Side-chain replacements in an antibody Fv against a Pseudomonas Arm domain

The target is an Arm DNA-binding domain-containing protein from Pseudomonas.

Target sequence: MIDKMPTGVEMNGKQLRIWFIFNGQRCREPLEGISKVNKAAIAYADNKRRTILTEIKEGRFDYAAHFPKSPRAACSQALAALR

Starting Fv, with heavy (H:) and light (L:) chains each numbered sequentially: VH: EVQLVESGGGLIQPGGSLRLSCAASGLTLSSSPMSWVRQAPGKGLEWVSVIFDPRFIVYADSVKGRFTISRDNSKNTLYLQMNSLRAEDTAVYYCARGPGEKNSWGQGTLVTVSS VL: DIQMTQSPSSLSASVGDRVTITCQASQDVGSELNWYQQKPGKAPKLLIYDATKLHTGVPSRFSGSGSGTDFTFTISSLQPEDIATYYCQQTDSLPYTFGQGTRLEIK

In silico complex, binder last:
């Protein structure tokens, strides 16, 4: 239920997905390996998102380490090179 | 066909350590949460631990600080490192995929903790 | 933790009987409830998931019902191969707790 979801945790069809802001861009990533959306899966998604936000704040977020199959993984490398 | 095969069980004295392995075939371990579940002789099932990914792992209170679940994706193998073993840890240990529709279990491996 | 209480702890029934086992959760788990069959010396086998859904290859004599806190598992016509211990498990919140089990025997 969307009304019971933590901030940044959402449904995309039947798939659980998180969103977060990284280098000024809204990123949306599905959670791999989650075939059942129960309270445990939602807790996992919330924890993963909060971990990512902490790593971004500390300047150590590795996009590809968290989402190795994401087409957006190259984005983090290109932005890091510009800094 | 999905197969999960546990190994590493045996007889150990209290305070000892054992490492259990669960080799998977017919599935990729990173494709679903993986659990360890144990069953003491003549008793019911007790959930021990689950790994969703390396950053999200949950343990039963009875094993926190003593047991460590991990996964080696290159070997498609799940592990349970058991330290500071106690008599009450005596059980058959199963690895299991999820609790969802694709739930599957290994055959179990017996751990006996006895003087 | 959510406690799961099964009733009865054991029962005997004749081939052809209707068998009913109940499971009560200490908190609302919605439909997040599995039923497993475990034969002596074997690993558990999933029979019913999401309270009511029959797992692939499971005979239609097995069924599940309920939601929230009260769940029922039924064998419509008991067969000799149904000798086993049956477990419920809530699958909503960690830890995924099991009921204590119900041992089923044939008279």

All structures and binding outcomes described here come from computation, and none is a measurement.

The first round puts threonine in place of L:Asp92, in CDR-L3, and is predicted to be strongly deleterious. In the starting design, this aspartate forms a salt bridge with target Lys39 and hydrogen-bonds to its backbone, while its own backbone pairs with that of target Lys39 and Ala40. The variant cannot be placed reliably on the target. Threonine is uncharged and branches near the main chain, so it probably fails to reproduce this arrangement. The starting design remains the template, the best design so far, on which each new variant is built.

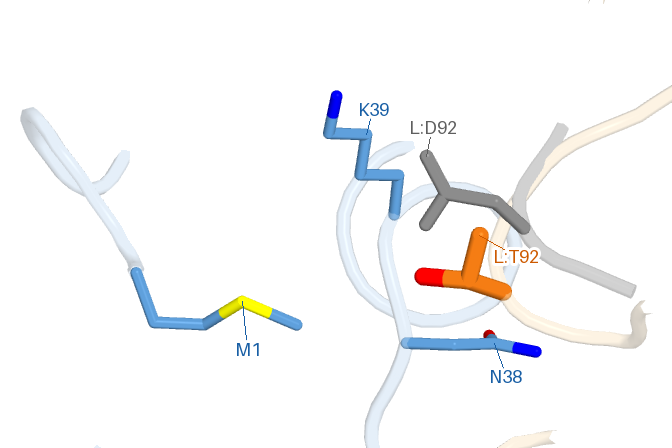
Threonine in place of L:Asp92 near target Met1, Asn38 and Lys39, with the old side chain gray, the new one orange and target residues blue. Here and below, any dashes link polar atoms that lie close in one sampled model; a bond that most other predictions lack is treated as absent in the text.

Next comes aspartate in place of the neighboring L:Ser93, and predicted affinity increases. The serine only grazes target Lys39, whereas the aspartate rests against it. No salt bridge appears, but closer contact and extra negative charge beside a lysine plausibly account for the gain. L:Asp93 joins the template.

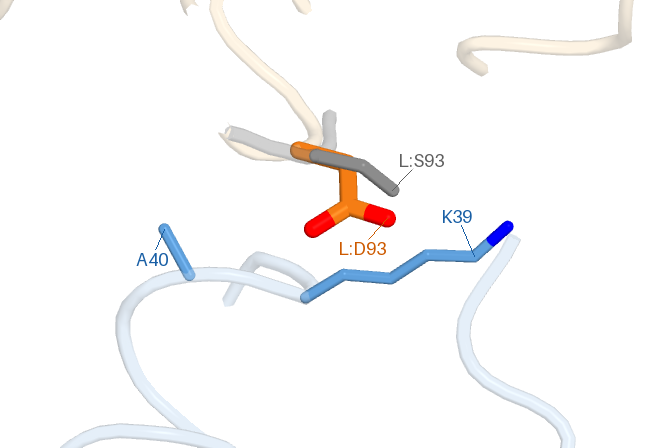
Aspartate in place of L:Ser93, with target Lys39 and Ala40.

With asparagine in place of H:Phe52, in CDR-H2, the design ranks far lower. The phenyl ring lies against target Ile34 and Tyr44, and without it the model finds no convincing complex. A short polar amide is likely a poor cover for these largely nonpolar side chains. The template keeps its phenylalanine.

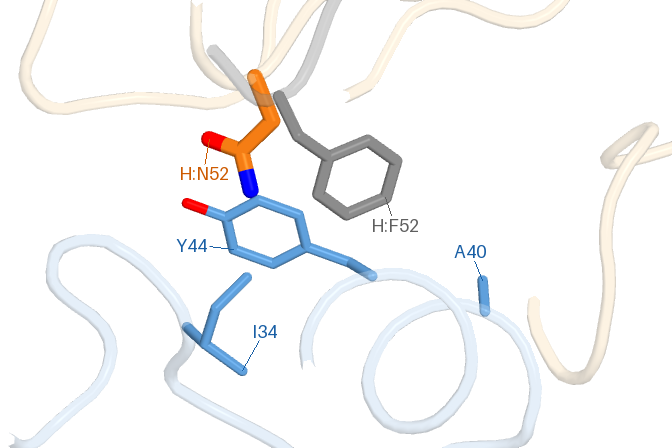
Asparagine in place of H:Phe52, overlaid on the template's pose, with target Ile34, Ala40 and Tyr44.

A round with tyrosine in place of L:Asp93 is predicted to bind much more weakly. The aspartate sits against target Lys39, while the tyrosine variant has no dependable binding geometry. Lost charge is unlikely to be the whole reason, since uncharged serine is tolerated here. The bulk of the ring may be the greater problem, and aspartate stays.

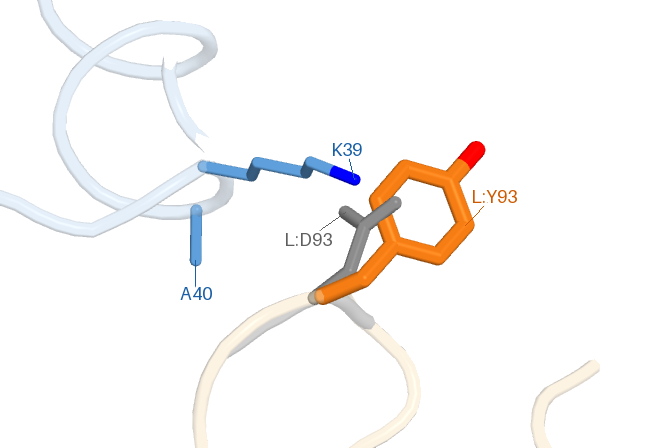
Tyrosine in place of L:Asp93, overlaid on the template's pose, with target Lys39 and Ala40.

Tryptophan in place of H:Asp53, in CDR-H2, is far inferior by the score. The aspartate touches and hydrogen-bonds to target Tyr44 and makes a salt bridge with target Lys48, one helical turn away. The variant's position on the target is uncertain. An indole is much larger and can neither pair with a positive charge nor readily accept a hydrogen bond, which probably explains the loss. The replacement is dropped.

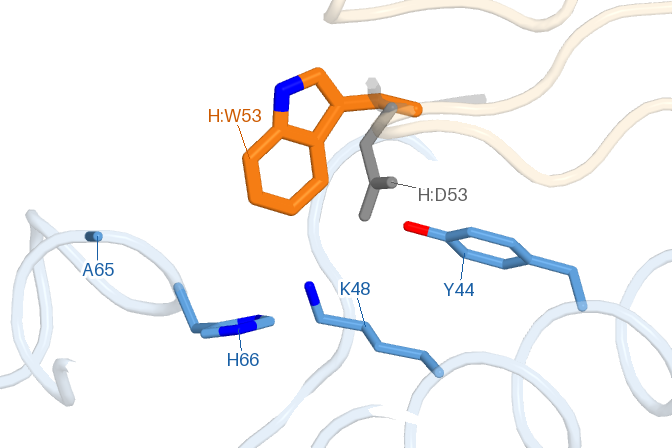
Tryptophan in place of H:Asp53, with target Tyr44, Lys48, Ala65 and His66.

Asparagine in place of L:Tyr96, in CDR-L3, is predicted to be neutral. The tyrosine leans on target Ala40, and the asparagine makes no lasting contact. Nearby, L:Glu32 gains a hydrogen bond to target Asn38 and stops packing against target Lys36. Either these shifts offset one another or the ring's contact with alanine is worth little. The template is unchanged.

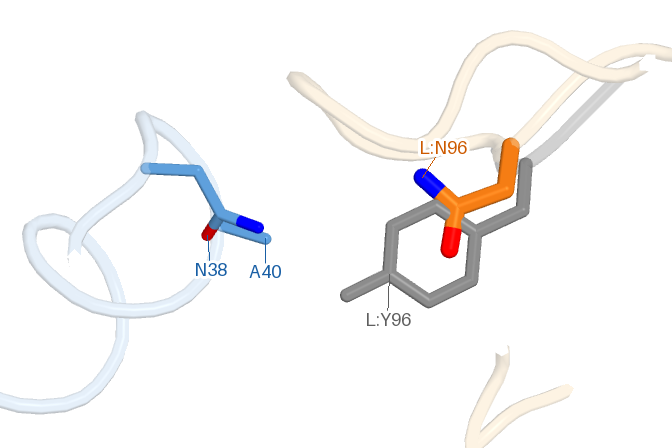
Asparagine in place of L:Tyr96, with target Asn38 and Ala40.

When the round places leucine in place of H:Phe56, in CDR-H2, predicted affinity decreases sharply. The phenylalanine spans Ala43, Tyr44 and Asn47 on a target helix, and the leucine variant settles into no trustworthy pose. Leucine is also hydrophobic, so this surface seems to need the breadth and flatness of a ring as well as nonpolar character. Phenylalanine is retained.

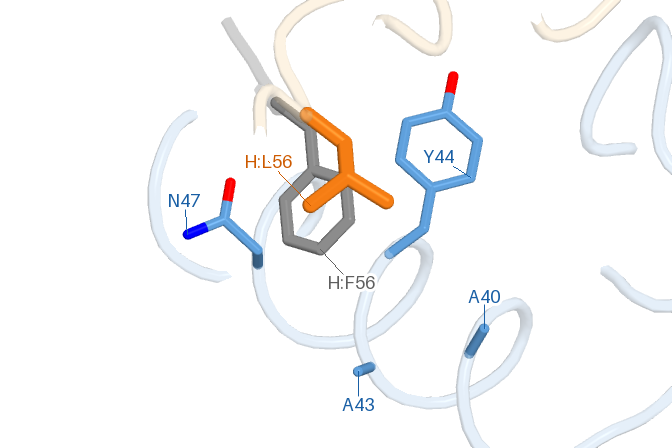
Leucine in place of H:Phe56, overlaid on the template's pose, with target Ala40, Ala43, Tyr44 and Asn47.

Tyrosine in place of L:Asp50, in CDR-L2, ranks much lower. The aspartate lies against Lys36, in a target loop, and forms a salt bridge with it. No reliable complex is obtained with tyrosine. The replacement removes a countercharge and adds bulk at once, and either could be responsible. L:Asp50 stays in the template.

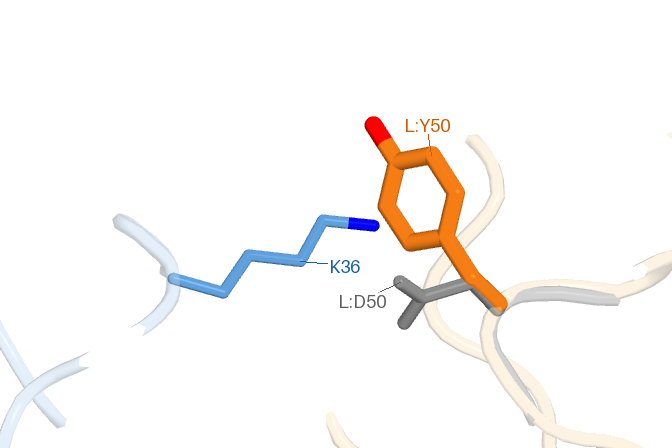
Tyrosine in place of L:Asp50, overlaid on the template's pose, with target Lys36.

Aspartate in place of L:Thr91, in CDR-L3, is predicted to be beneficial. The threonine contributes a backbone hydrogen bond to target Asn38. Aspartate preserves that bond and adds a salt bridge to target Lys36. A lysine's ammonium group can engage several partners, and the gain probably comes from supplying another without disturbing the main chain. L:Asp91 is carried forward.

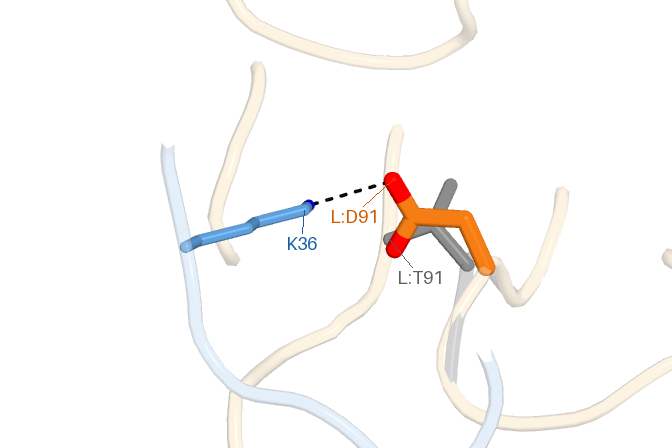
Aspartate in place of L:Thr91, with target Lys36.

With tyrosine in place of L:Ser31, in CDR-L1, the design ranks about level with the template. Neither residue makes a persistent contact with the target. A larger side chain evidently offers little where it finds no partner, even within a CDR. Serine is kept.

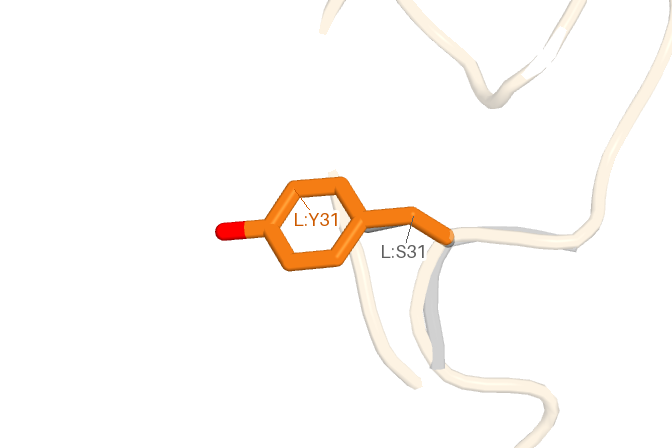
Tyrosine in place of L:Ser31, with no target residue near enough to show.

The next round combines arginine in place of H:Pro33, isoleucine in place of H:Phe56, aspartate in place of L:Gly30 and glutamate in place of L:Asp92. The combination is predicted to bind far more weakly, and its pose is unresolved. In the template, H:Pro33 brushes target Gly33 and Ile34, and L:Gly30 has no regular contact. H:Phe56 covers the helix around target Tyr44, and L:Asp92 holds target Lys39. These last two positions have already proved sensitive: isoleucine again removes the ring, and glutamate keeps the charge but extends it by a methylene group. Both are reasonable suspects, but the loss cannot be assigned to any one replacement. None is adopted.

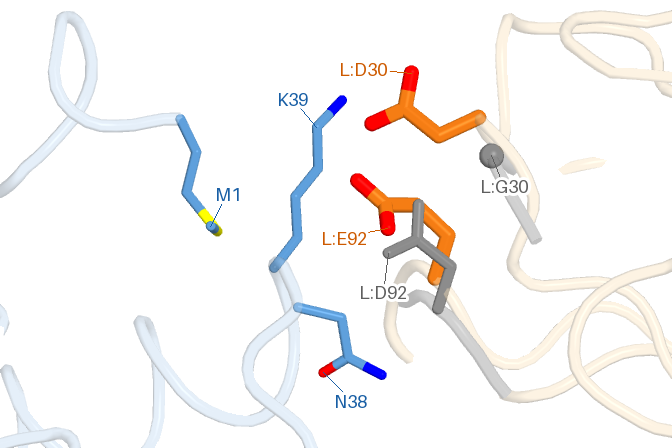
Glutamate in place of L:Asp92 and aspartate in place of L:Gly30, with target Met1, Asn38 and Lys39.

Asparagine in place of H:Arg55, in CDR-H2, is superior by the score. The arginine contacts target Thr51 and His66 and forms a salt bridge with target Glu55, whereas asparagine only skims target Asn47 and Thr51. The contacts alone do not explain the gain. One possibility is that positive charge is unwelcome here, since in the starting design this arginine also lies close to target Arg60. H:Asn55 enters the template.

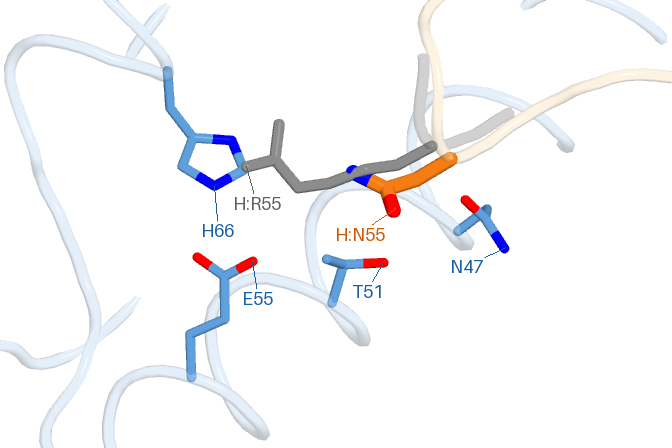
Asparagine in place of H:Arg55, with target Asn47, Thr51, Glu55 and His66.

Arginine in place of L:His55, in CDR-L2, leaves predicted affinity essentially unchanged. Neither side chain engages the target consistently, so the added charge is probably too remote to matter. The template retains histidine.

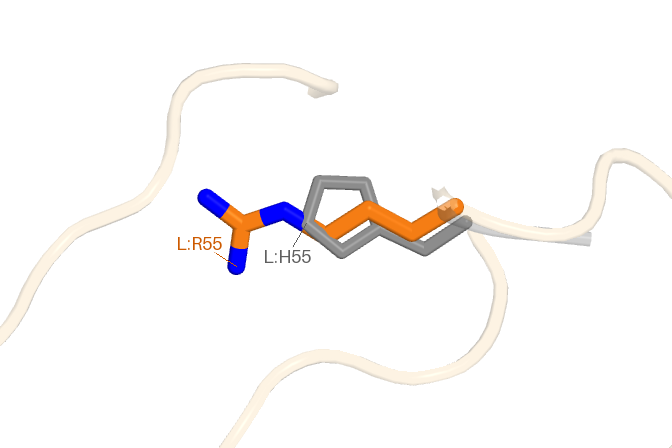
Arginine in place of L:His55, with no target residue in drawing range.

Alanine in place of H:Pro99, in CDR-H3, is predicted to be neutral. The replacement relaxes a backbone constraint, but the position has no stable target contact before or after. Elsewhere, L:Asp28 picks up a backbone hydrogen bond to target Lys39, with no evident benefit. Proline remains in the template.

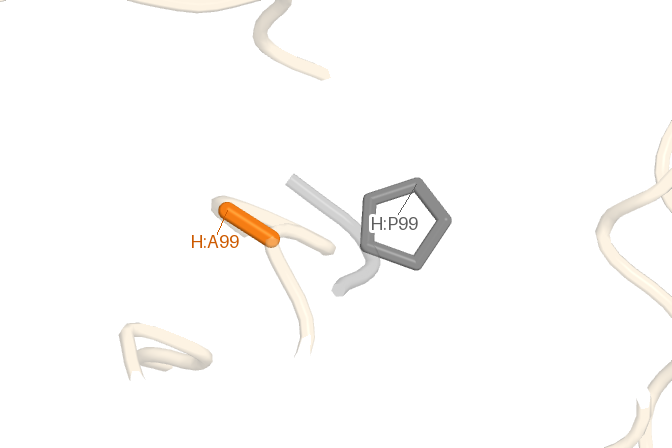
Alanine in place of H:Pro99, with no target residue close by.

A round with asparagine in place of H:Ser32, in CDR-H1, ranks about the same as the template. The serine's faint contact with target Gly33 disappears, and the adjacent H:Ser31 gains a hydrogen bond to target Glu32. This looks like an even exchange at the edge of the site, and the replacement is not taken up.

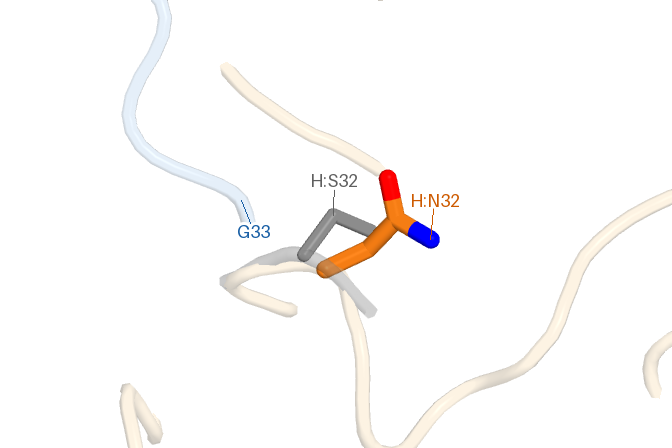
Asparagine in place of H:Ser32, with target Gly33.

Aspartate in place of H:Lys102, in CDR-H3, makes no appreciable difference to predicted affinity. The charge is reversed, but neither residue maintains contact with the target. Compared with L:Asp91 and L:Asp93, this suggests that an added acid helps when it sits directly beside a target lysine. The template stays as it is.

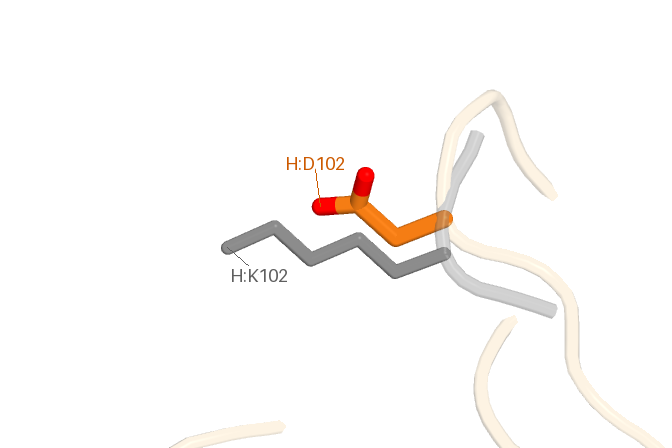
Aspartate in place of H:Lys102, with no target residue near enough to show.

Another combined round brings asparagine in place of H:Ser32, alanine in place of H:Pro99, aspartate in place of H:Asn103 and phenylalanine in place of L:Glu32. This design is predicted to bind more tightly. At L:32, in CDR-L1, the glutamate contacts target Lys36 and Asn38 and forms a salt bridge with the lysine. Phenylalanine gives up that bridge but lies along target Lys36, Val37 and Asn38. H:Ala99 now makes a backbone hydrogen bond to target Lys36, L:Asn34 hydrogen-bonds to the same lysine, and L:Asp50 packs against it. H:Pro33 settles onto target Gly33, while H:Asn32 and H:Asp103 form no lasting contacts.

A plausible reading is that the ring covers the nonpolar parts of this target loop while L:Asp50 and L:Asp91 still satisfy the lysine's charge. However, H:Asn32 and H:Ala99 are each neutral alone, and L:Phe32 and H:Asp103 are never tested separately, so the credit belongs to the combination. All four replacements are kept.

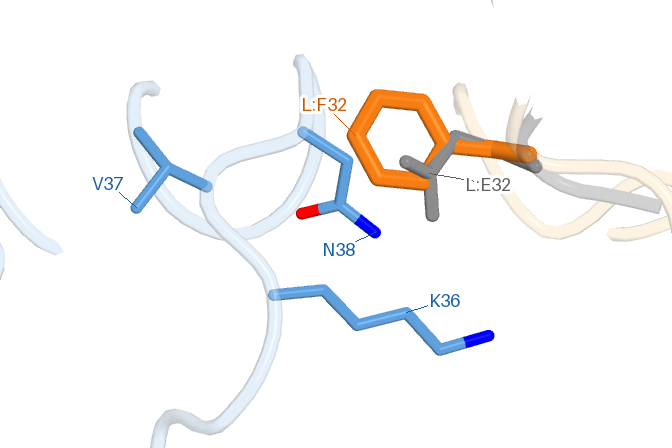
Phenylalanine in place of L:Glu32, with target Lys36, Val37 and Asn38.

That variant is the best design overall. It ranks far higher than the starting Fv, and its interface is modelled with confidence. Its new residues are H:Asn32, H:Asn55, H:Ala99, H:Asp103, L:Phe32, L:Asp91 and L:Asp93.

Final sequences: VH: EVQLVESGGGLIQPGGSLRLSCAASGLTLSSNPMSWVRQAPGKGLEWVSVIFDPNFIVYADSVKGRFTISRDNSKNTLYLQMNSLRAEDTAVYYCARGAGEKDSWGQGTLVTVSS VL: DIQMTQSPSSLSASVGDRVTITCQASQDVGSFLNWYQQKPGKAPKLLIYDATKLHTGVPSRFSGSGSGTDFTFTISSLQPEDIATYYCQQDDDLPYTFGQGTRLEIK

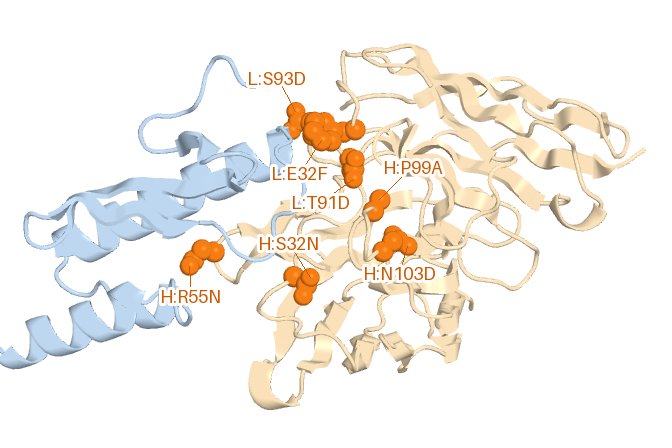
The whole final complex, with the target pale blue, the Fv pale orange and side chains that differ from the start as orange spheres.

For this target, the predictions favor short acidic side chains placed directly against its lysines. L:Asp50 and L:Asp91 pair with target Lys36, L:Asp92 and L:Asp93 meet target Lys39, and H:Asp53 links target Lys48 and Tyr44. The CDR-L3 backbone adds hydrogen bonds along target Asn38 to Ala40. The predictions also favor aromatic rings at H:52 and H:56, covering target Ile34 and the helix face around Tyr44. A ring at L:32 suits target Lys36 to Asn38, at least in combination, and small, neutral asparagine is preferred to arginine at H:55.

The replacements to avoid, by these predictions, are bulky aromatics at H:53, L:50 or L:93, loss of the aspartate at L:92, and loss of either CDR-H2 phenyl ring, even to leucine at H:56. The contact at L:96 appears dispensable, and changes at positions that do not reach the target, such as L:31, L:55 and H:102, offer little on their own.